Reshaping a minibinder against a bacterial histidine triad nucleotide-binding protein

We began with a helical minibinder of 67 residues: MSSRSARANEYFRMILRARKRIEEGGMSSREIRELMRELERLIREEDDSEVRMLLQYALQYLREHHR

Its target was a bacterial histidine triad nucleotide-binding protein: MADCLFCRMIDKELNASVVYEDKYVFAINDINPQAPVHVLIMPKQHISSLDDATEQNLELLGHIQLRAREIARQLGLEGHFRLTTNCGEKAGQRVFHLHYHLLGGDLLDVGVGQGVK

The two are predicted to dock like this:
Amino acid sequence: MADCLFCRMIDKELNASVVYEDKYVFAINDINPQAPVHVLIMPKQHISSLDDATEQNLELLGHIQLRAREIARQLGLEGHFRLTTNCGEKAGQRVFHLHYHLLGGDLLDVGVGQGVK
Amino acid sequence: MSSRSARANEYFRMILRARKRIEEGGMSSREIRELMRELERLIREEDDSEVRMLLQYALQYLREHHR
Repeated sequence: MADCLFCRMIDKELNASVVYEDKYVFAINDINPQAPVHVLIMPKQHISSLDDATEQNLELLGHIQLRAREIARQLGLEGHFRLTTNCGEKAGQRVFHLHYHLLGGDLLDVGVGQGVK
Repeated sequence: MSSRSARANEYFRMILRARKRIEEGGMSSREIRELMRELERLIREEDDSEVRMLLQYALQYLREHHR
């Protein structure tokens, strides 16, 4: 649980380019961006994937979605962003700490499926 | 575990090992440069964007500790 890349960044043990942070949510620029804007948004609580979330995480999941909207506005993507999460290896998840990709700054019809592999 | 997941695990462990060695004073500047060069090669060859992200974080860590 605490031994994952994102947990180490949340605990400030590894550096990251932080875009937004509050008590429950951590958001960083992806160091390997796949779009002009590529932000990773995640709960500070270690939840391995969306499949591992429970009803107790209802408010957290909603909070993440609303923070994504606010981050998009701050980055000039109001009304023009994609928010995705990959659940499981076959959907392209390689770091097993629930995270969402906020993508924008390009035509969103281009690169459909870019988080899948 | 897929090969991509296996590589992701390997590269995360690489970050942890490099961090431990550097904190203990056990990597020379030459060793750091050699590992950085190998990471740059692996990044160019890696086809999975999230595995490539892990390699990029490894490289960033080494750059921060390279004199």

All the structures and outcomes here were computed, so they are plausible predictions that no measurement has verified.

The binder rested its first and third helices on the target. From the first, F12 lay over target residues D3, C4 and L5, and R19 formed a salt bridge with target E13. In a loop, D48 paired with target R94. From the third helix, E50 hydrogen-bonded to target H99 and the backbone of R94 and V95, while M53, L54 and Y57 covered a largely hydrophobic surface.

1. With R19K+D48E, predicted association with the target deteriorated sharply. Both original residues had formed salt bridges, to target E13 and R94, and the variant could not be placed reliably. The charges were unchanged, so reach and geometry may have mattered.

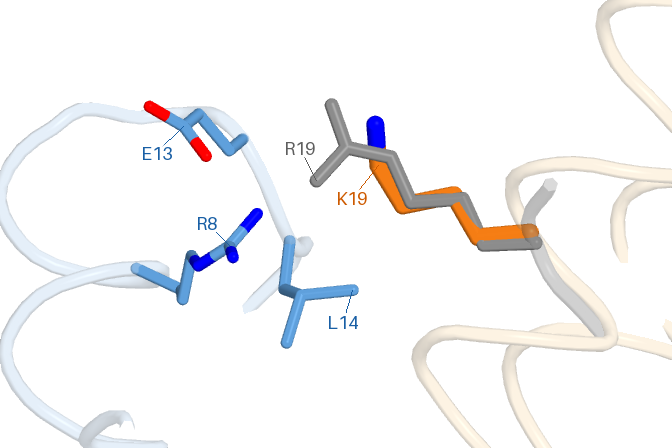
R19K beside target R8, E13 and L14, with the old side chain gray, the new one orange and target residues blue. The close-ups each come from a single predicted structure, whose polar contacts are dashed; a bond that most other predictions lack is treated as absent in the text.

2. Per the model, R4K+F12N+L54M probably impaired recognition severely. R4 had touched target R94, while F12 and L54 had both met target L5. No dependable binding arrangement emerged; disturbed hydrophobic packing was one possible cause.

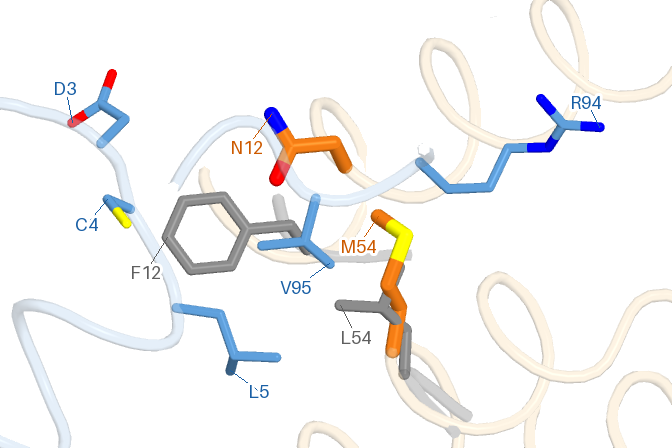
L54M and F12N near target D3, C4, L5, R94 and V95.

3. S5L+Q56K was predicted to leave the binder holding on much more tightly. Leucine gave up serine's hydrogen bond to target E89 but nestled among E89, R94 and F96. Lysine kept the contact with target I31 and added a hydrogen bond to N32. Either could have driven the gain, and both were carried forward.

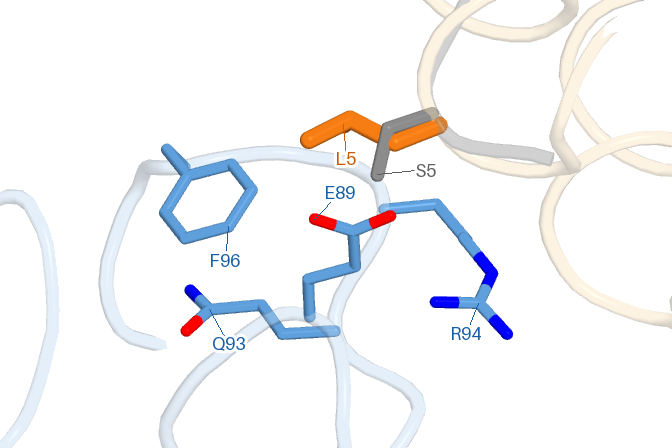
S5L among target E89, Q93, R94 and F96.

4. With L16F+R19H, modelled association fell far below that of the best design so far. Where leucine had grazed target D3, phenylalanine spread across A2, D3, C4 and R8. Histidine hydrogen-bonded to target R8, but the E13 salt bridge disappeared, perhaps costing more than the added packing returned.

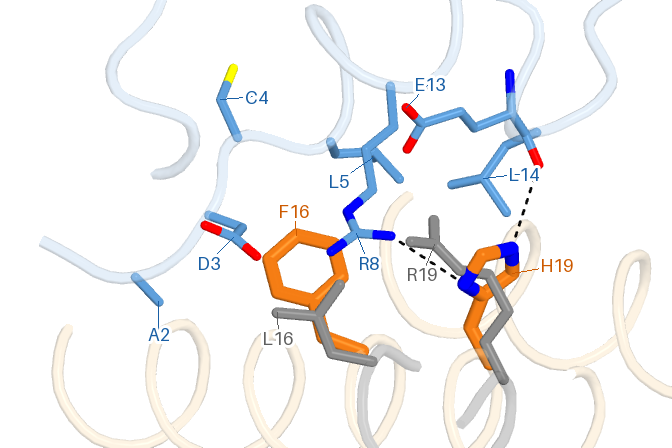
L16F and R19H near target A2, D3, C4, R8 and E13.

5. Per the model, I15L+L54I probably enhanced recognition. Position 15 drew back to a light touch on target L14, and position 54 kept target V95 while losing target L5. These thinner contacts did not explain the improvement. Both mutations joined the best design so far.

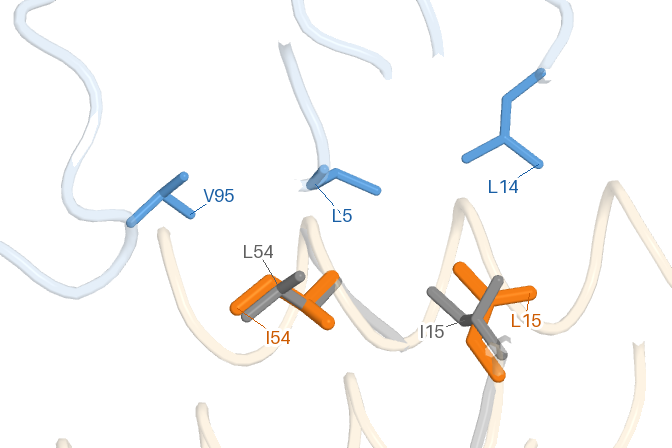
L54I and I15L beside target L5, L14 and V95.

6. F12L+L15V was expected to leave the binder attached less tightly. The ring had covered target D3, C4 and L5, whereas leucine reached only L5, and valine made no lasting contact. The smaller side chains may have surrendered surface without offering a polar bond in exchange.

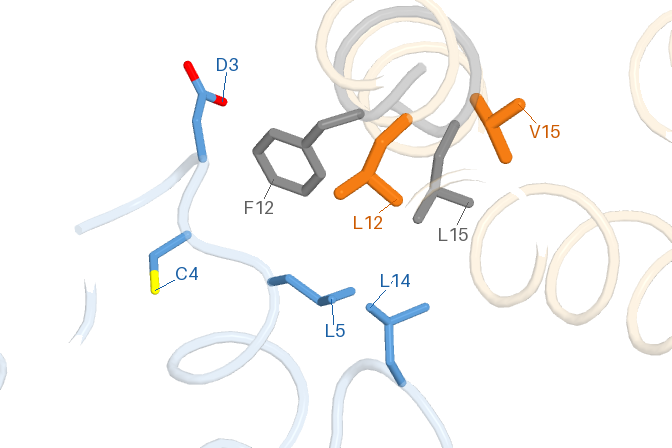
F12L and L15V near target D3, C4, L5 and L14.

7. With G26T+S49P, predicted association seemed to hold. Loop position 26 stayed clear of the target. Proline preserved serine's backbone hydrogen bond to target N32 and its contact with Q34, suggesting that the hydroxyl was dispensable. The pair was not adopted.

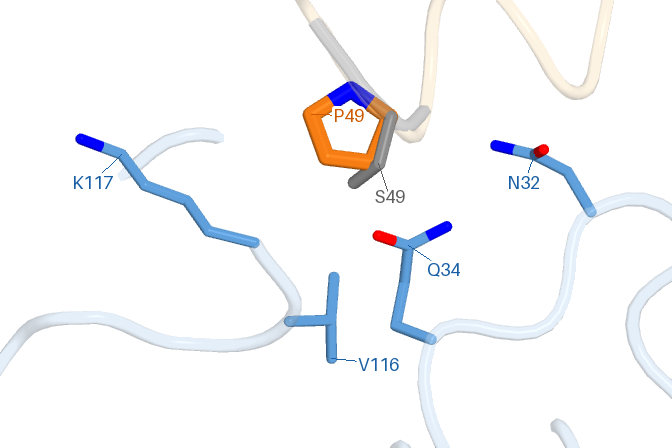
S49P with target N32, Q34, V116 and K117.

8. Per the model, R4V+R52K+M53N probably impaired recognition greatly. Valine touched target E89 as well as R94, while lysine largely let go of target N32. Asparagine hydrogen-bonded to target D30 but abandoned methionine's contact with F6. That hydrophobic loss may have contributed, along with binder S49 losing its contacts.

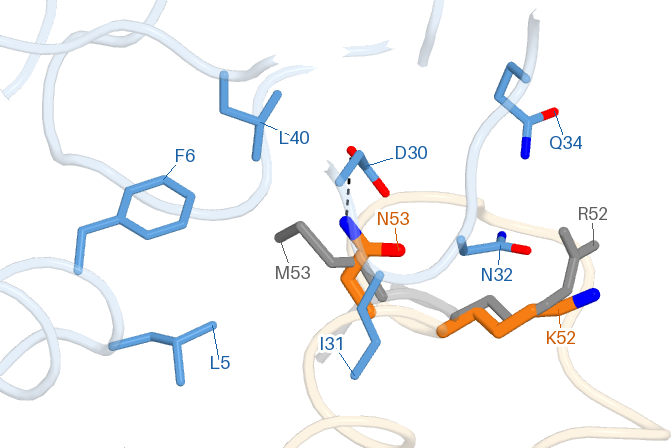
M53N and R52K near target F6, D30, I31 and N32.

9. R19W+K56T left the binder with a much weaker predicted grip. Threonine retained lysine's contacts, including the hydrogen bond to target N32. Tryptophan lay against target R8, E13 and L14 but could not form a salt bridge, making it the likelier cause.

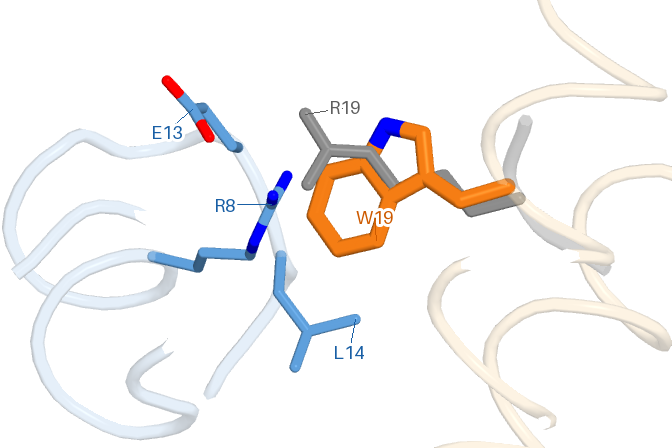
R19W beside target R8, E13 and L14.

10. With D48N+Y57R+E64D, computed association deteriorated badly, and no convincing placement remained. This step removed the charge paired with target R94, put a charge where tyrosine had met target L5, M9 and I31, and shortened the partner of target N15. Their separate costs were unknown.

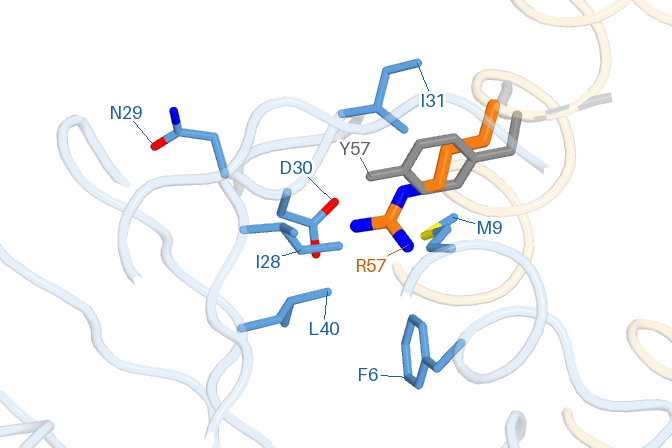
Y57R laid onto the earlier design's pose, near target F6, M9, N29 and I31.

11. Per the model, E50W+M53L probably impaired recognition severely, leaving the binder's position uncertain. Bulky tryptophan was unlikely to reproduce glutamate's hydrogen bonds to target H99 and the backbone of R94 and V95. Branched leucine may also have fitted target F6 less well than methionine.

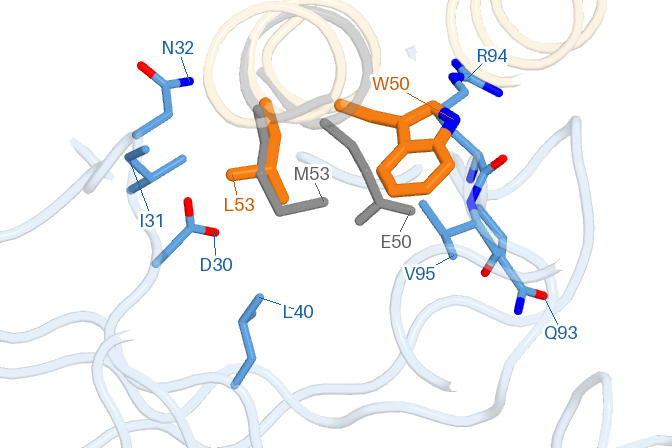
E50W and M53L laid onto the earlier design's pose, near target D30, L40, R94 and V95.

12. S49P+Y57F was predicted to leave binding about as tight as before. Proline again preserved serine's contacts. Phenylalanine lost target L5 and the hydrogen bond to the N29 backbone but stayed against M9 and I31, suggesting that the ring mattered more than its hydroxyl. The best design so far stood.

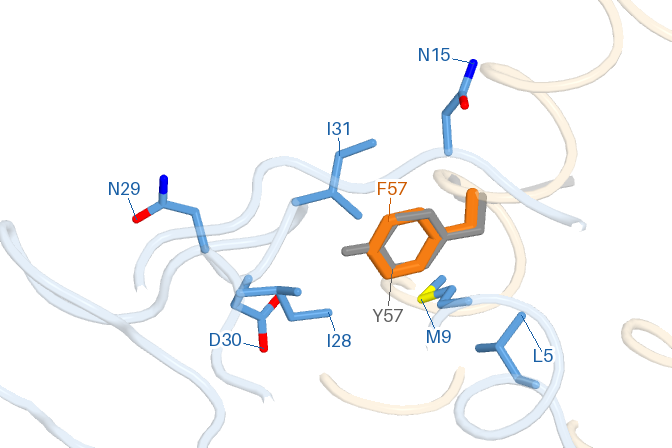
Y57F among target L5, M9, N29 and I31.

13. With R19Y+M53R, modelled association dropped steeply. Tyrosine only brushed target R8 and E13, forfeiting the salt bridge. The new arginine paired with target D30 and reached L40, but left F6. An ion pair there apparently could not make up for those losses.

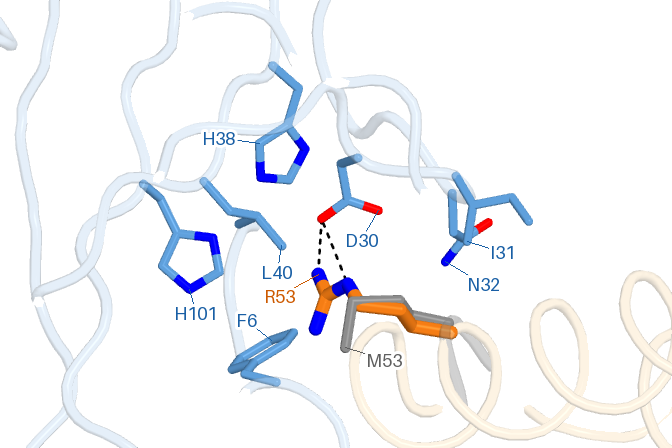
M53R near target F6, D30, L40 and H101.

14. Per the model, S49T+Q60F probably left recognition intact. Threonine met target N32 and Q34 as serine had. Phenylalanine lost glutamine's hydrogen bond to the target N15 backbone but leaned on N15 and I31, perhaps an even trade. Neither mutation was kept.

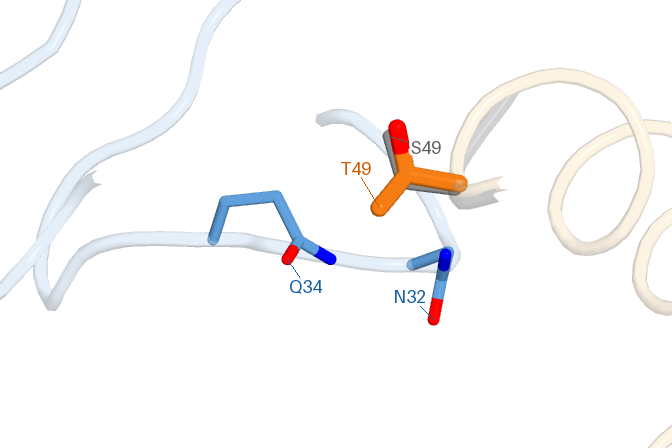
S49T beside target N32 and Q34.

15. V51F+Q60M was expected to leave the binder holding far less tightly. Phenylalanine still touched target R94, and methionine, like the previous substitute at 60, met target N15 and I31 without a hydrogen bond. Crowding at 51 was a plausible cause, since binder L5 also lost touch with R94, although that loss had been tolerated in the previous step.

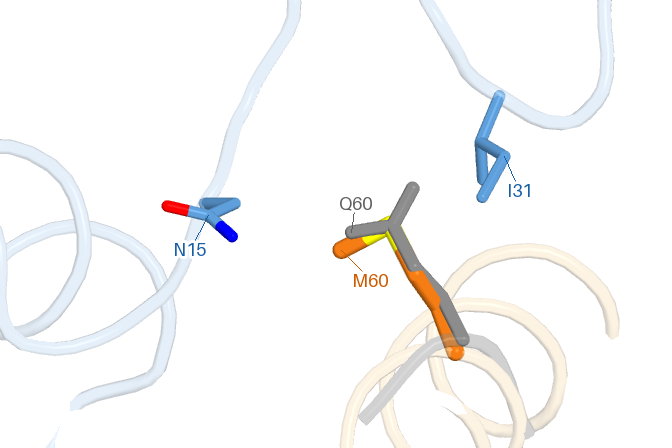
Q60M beside target N15 and I31.

16. With R4P+F12Q+S49P, predicted association seemed to improve. P4 stayed against target R94 while removing a neighboring positive charge. Glutamine exchanged the ring's broader coverage for a hydrogen bond to the target L5 backbone, and P49 kept serine's contacts. Reduced repulsion or the new bond may have helped; all three mutations were carried forward.

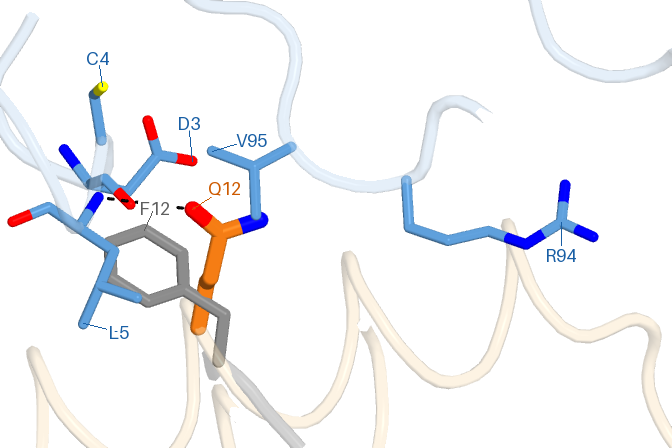
F12Q near target D3, C4, L5, R94 and V95.

17. Per the model, L16P+I54Q probably impaired recognition greatly, with no trustworthy complex emerging. L16 had rested on target A2 and D3, and I54 on target V95. Proline may have disrupted the middle of the first helix, while glutamine brought polarity to a hydrophobic contact.

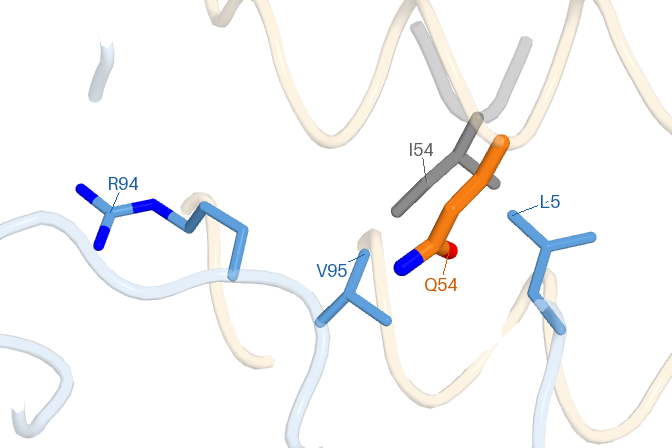
I54Q beside target L5, R94 and V95.

18. K20R+R63K was predicted to leave the binder attached about as tightly. Both mutations preserved charge, and neither position engaged the target steadily before or after. They were not retained.

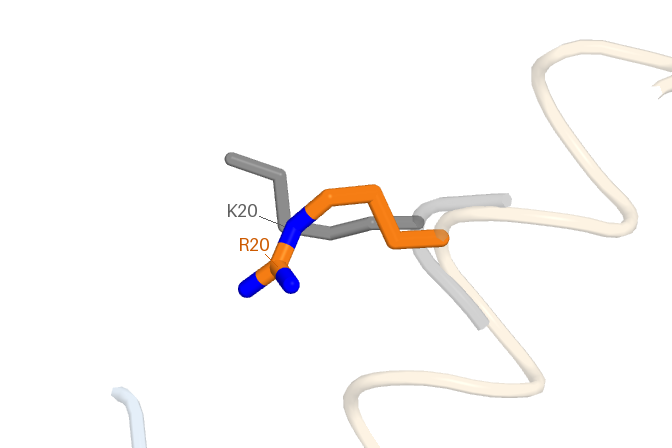
K20R, with no target residue close enough to be drawn.

The best design overall came from step 16 and carried R4P+S5L+F12Q+I15L+S49P+L54I+Q56K. Its predicted binding was far better than at the start, and its interface was modelled with confidence.

Its sequence was: MSSPLARANEYQRMLLRARKRIEEGGMSSREIRELMRELERLIREEDDPEVRMILKYALQYLREHHR

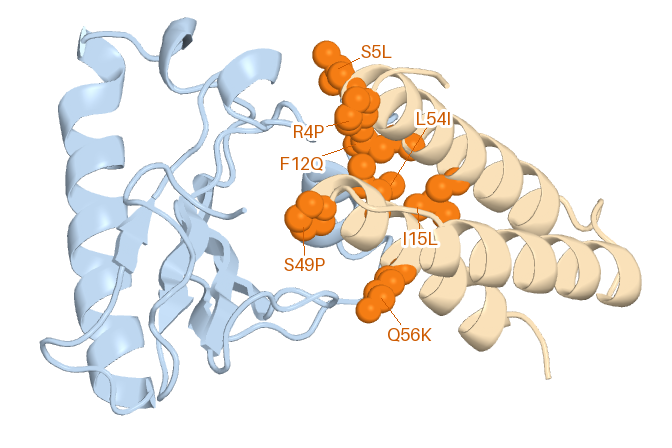
The whole final complex, with the target pale blue, the binder pale orange and side chains that differ from the start as orange spheres.

So what did this target want? The predictions favored keeping charged anchors: binder R19 against target E13, D48 against target R94, and E50 against target H99 and the nearby backbone. Alongside these, they favored hydrophobic side chains: binder M53 on target F6, I54 on target V95, a compact V51 by target R94, and an aromatic ring at 57 over target M9 and I31.

The improved designs also placed leucine at binder position 5 against target F96, an uncharged residue at 4 beside target R94, and hydrogen-bonding side chains at 12 and 56. Binder positions 49 and 60 appeared more forgiving.

The predictions argued against replacing the anchors, putting polar residues at 53 or 54 or a charge at 57, enlarging 51, and placing proline midway along the first helix. Because every step combined mutations, these preferences remain inferences about the individual positions.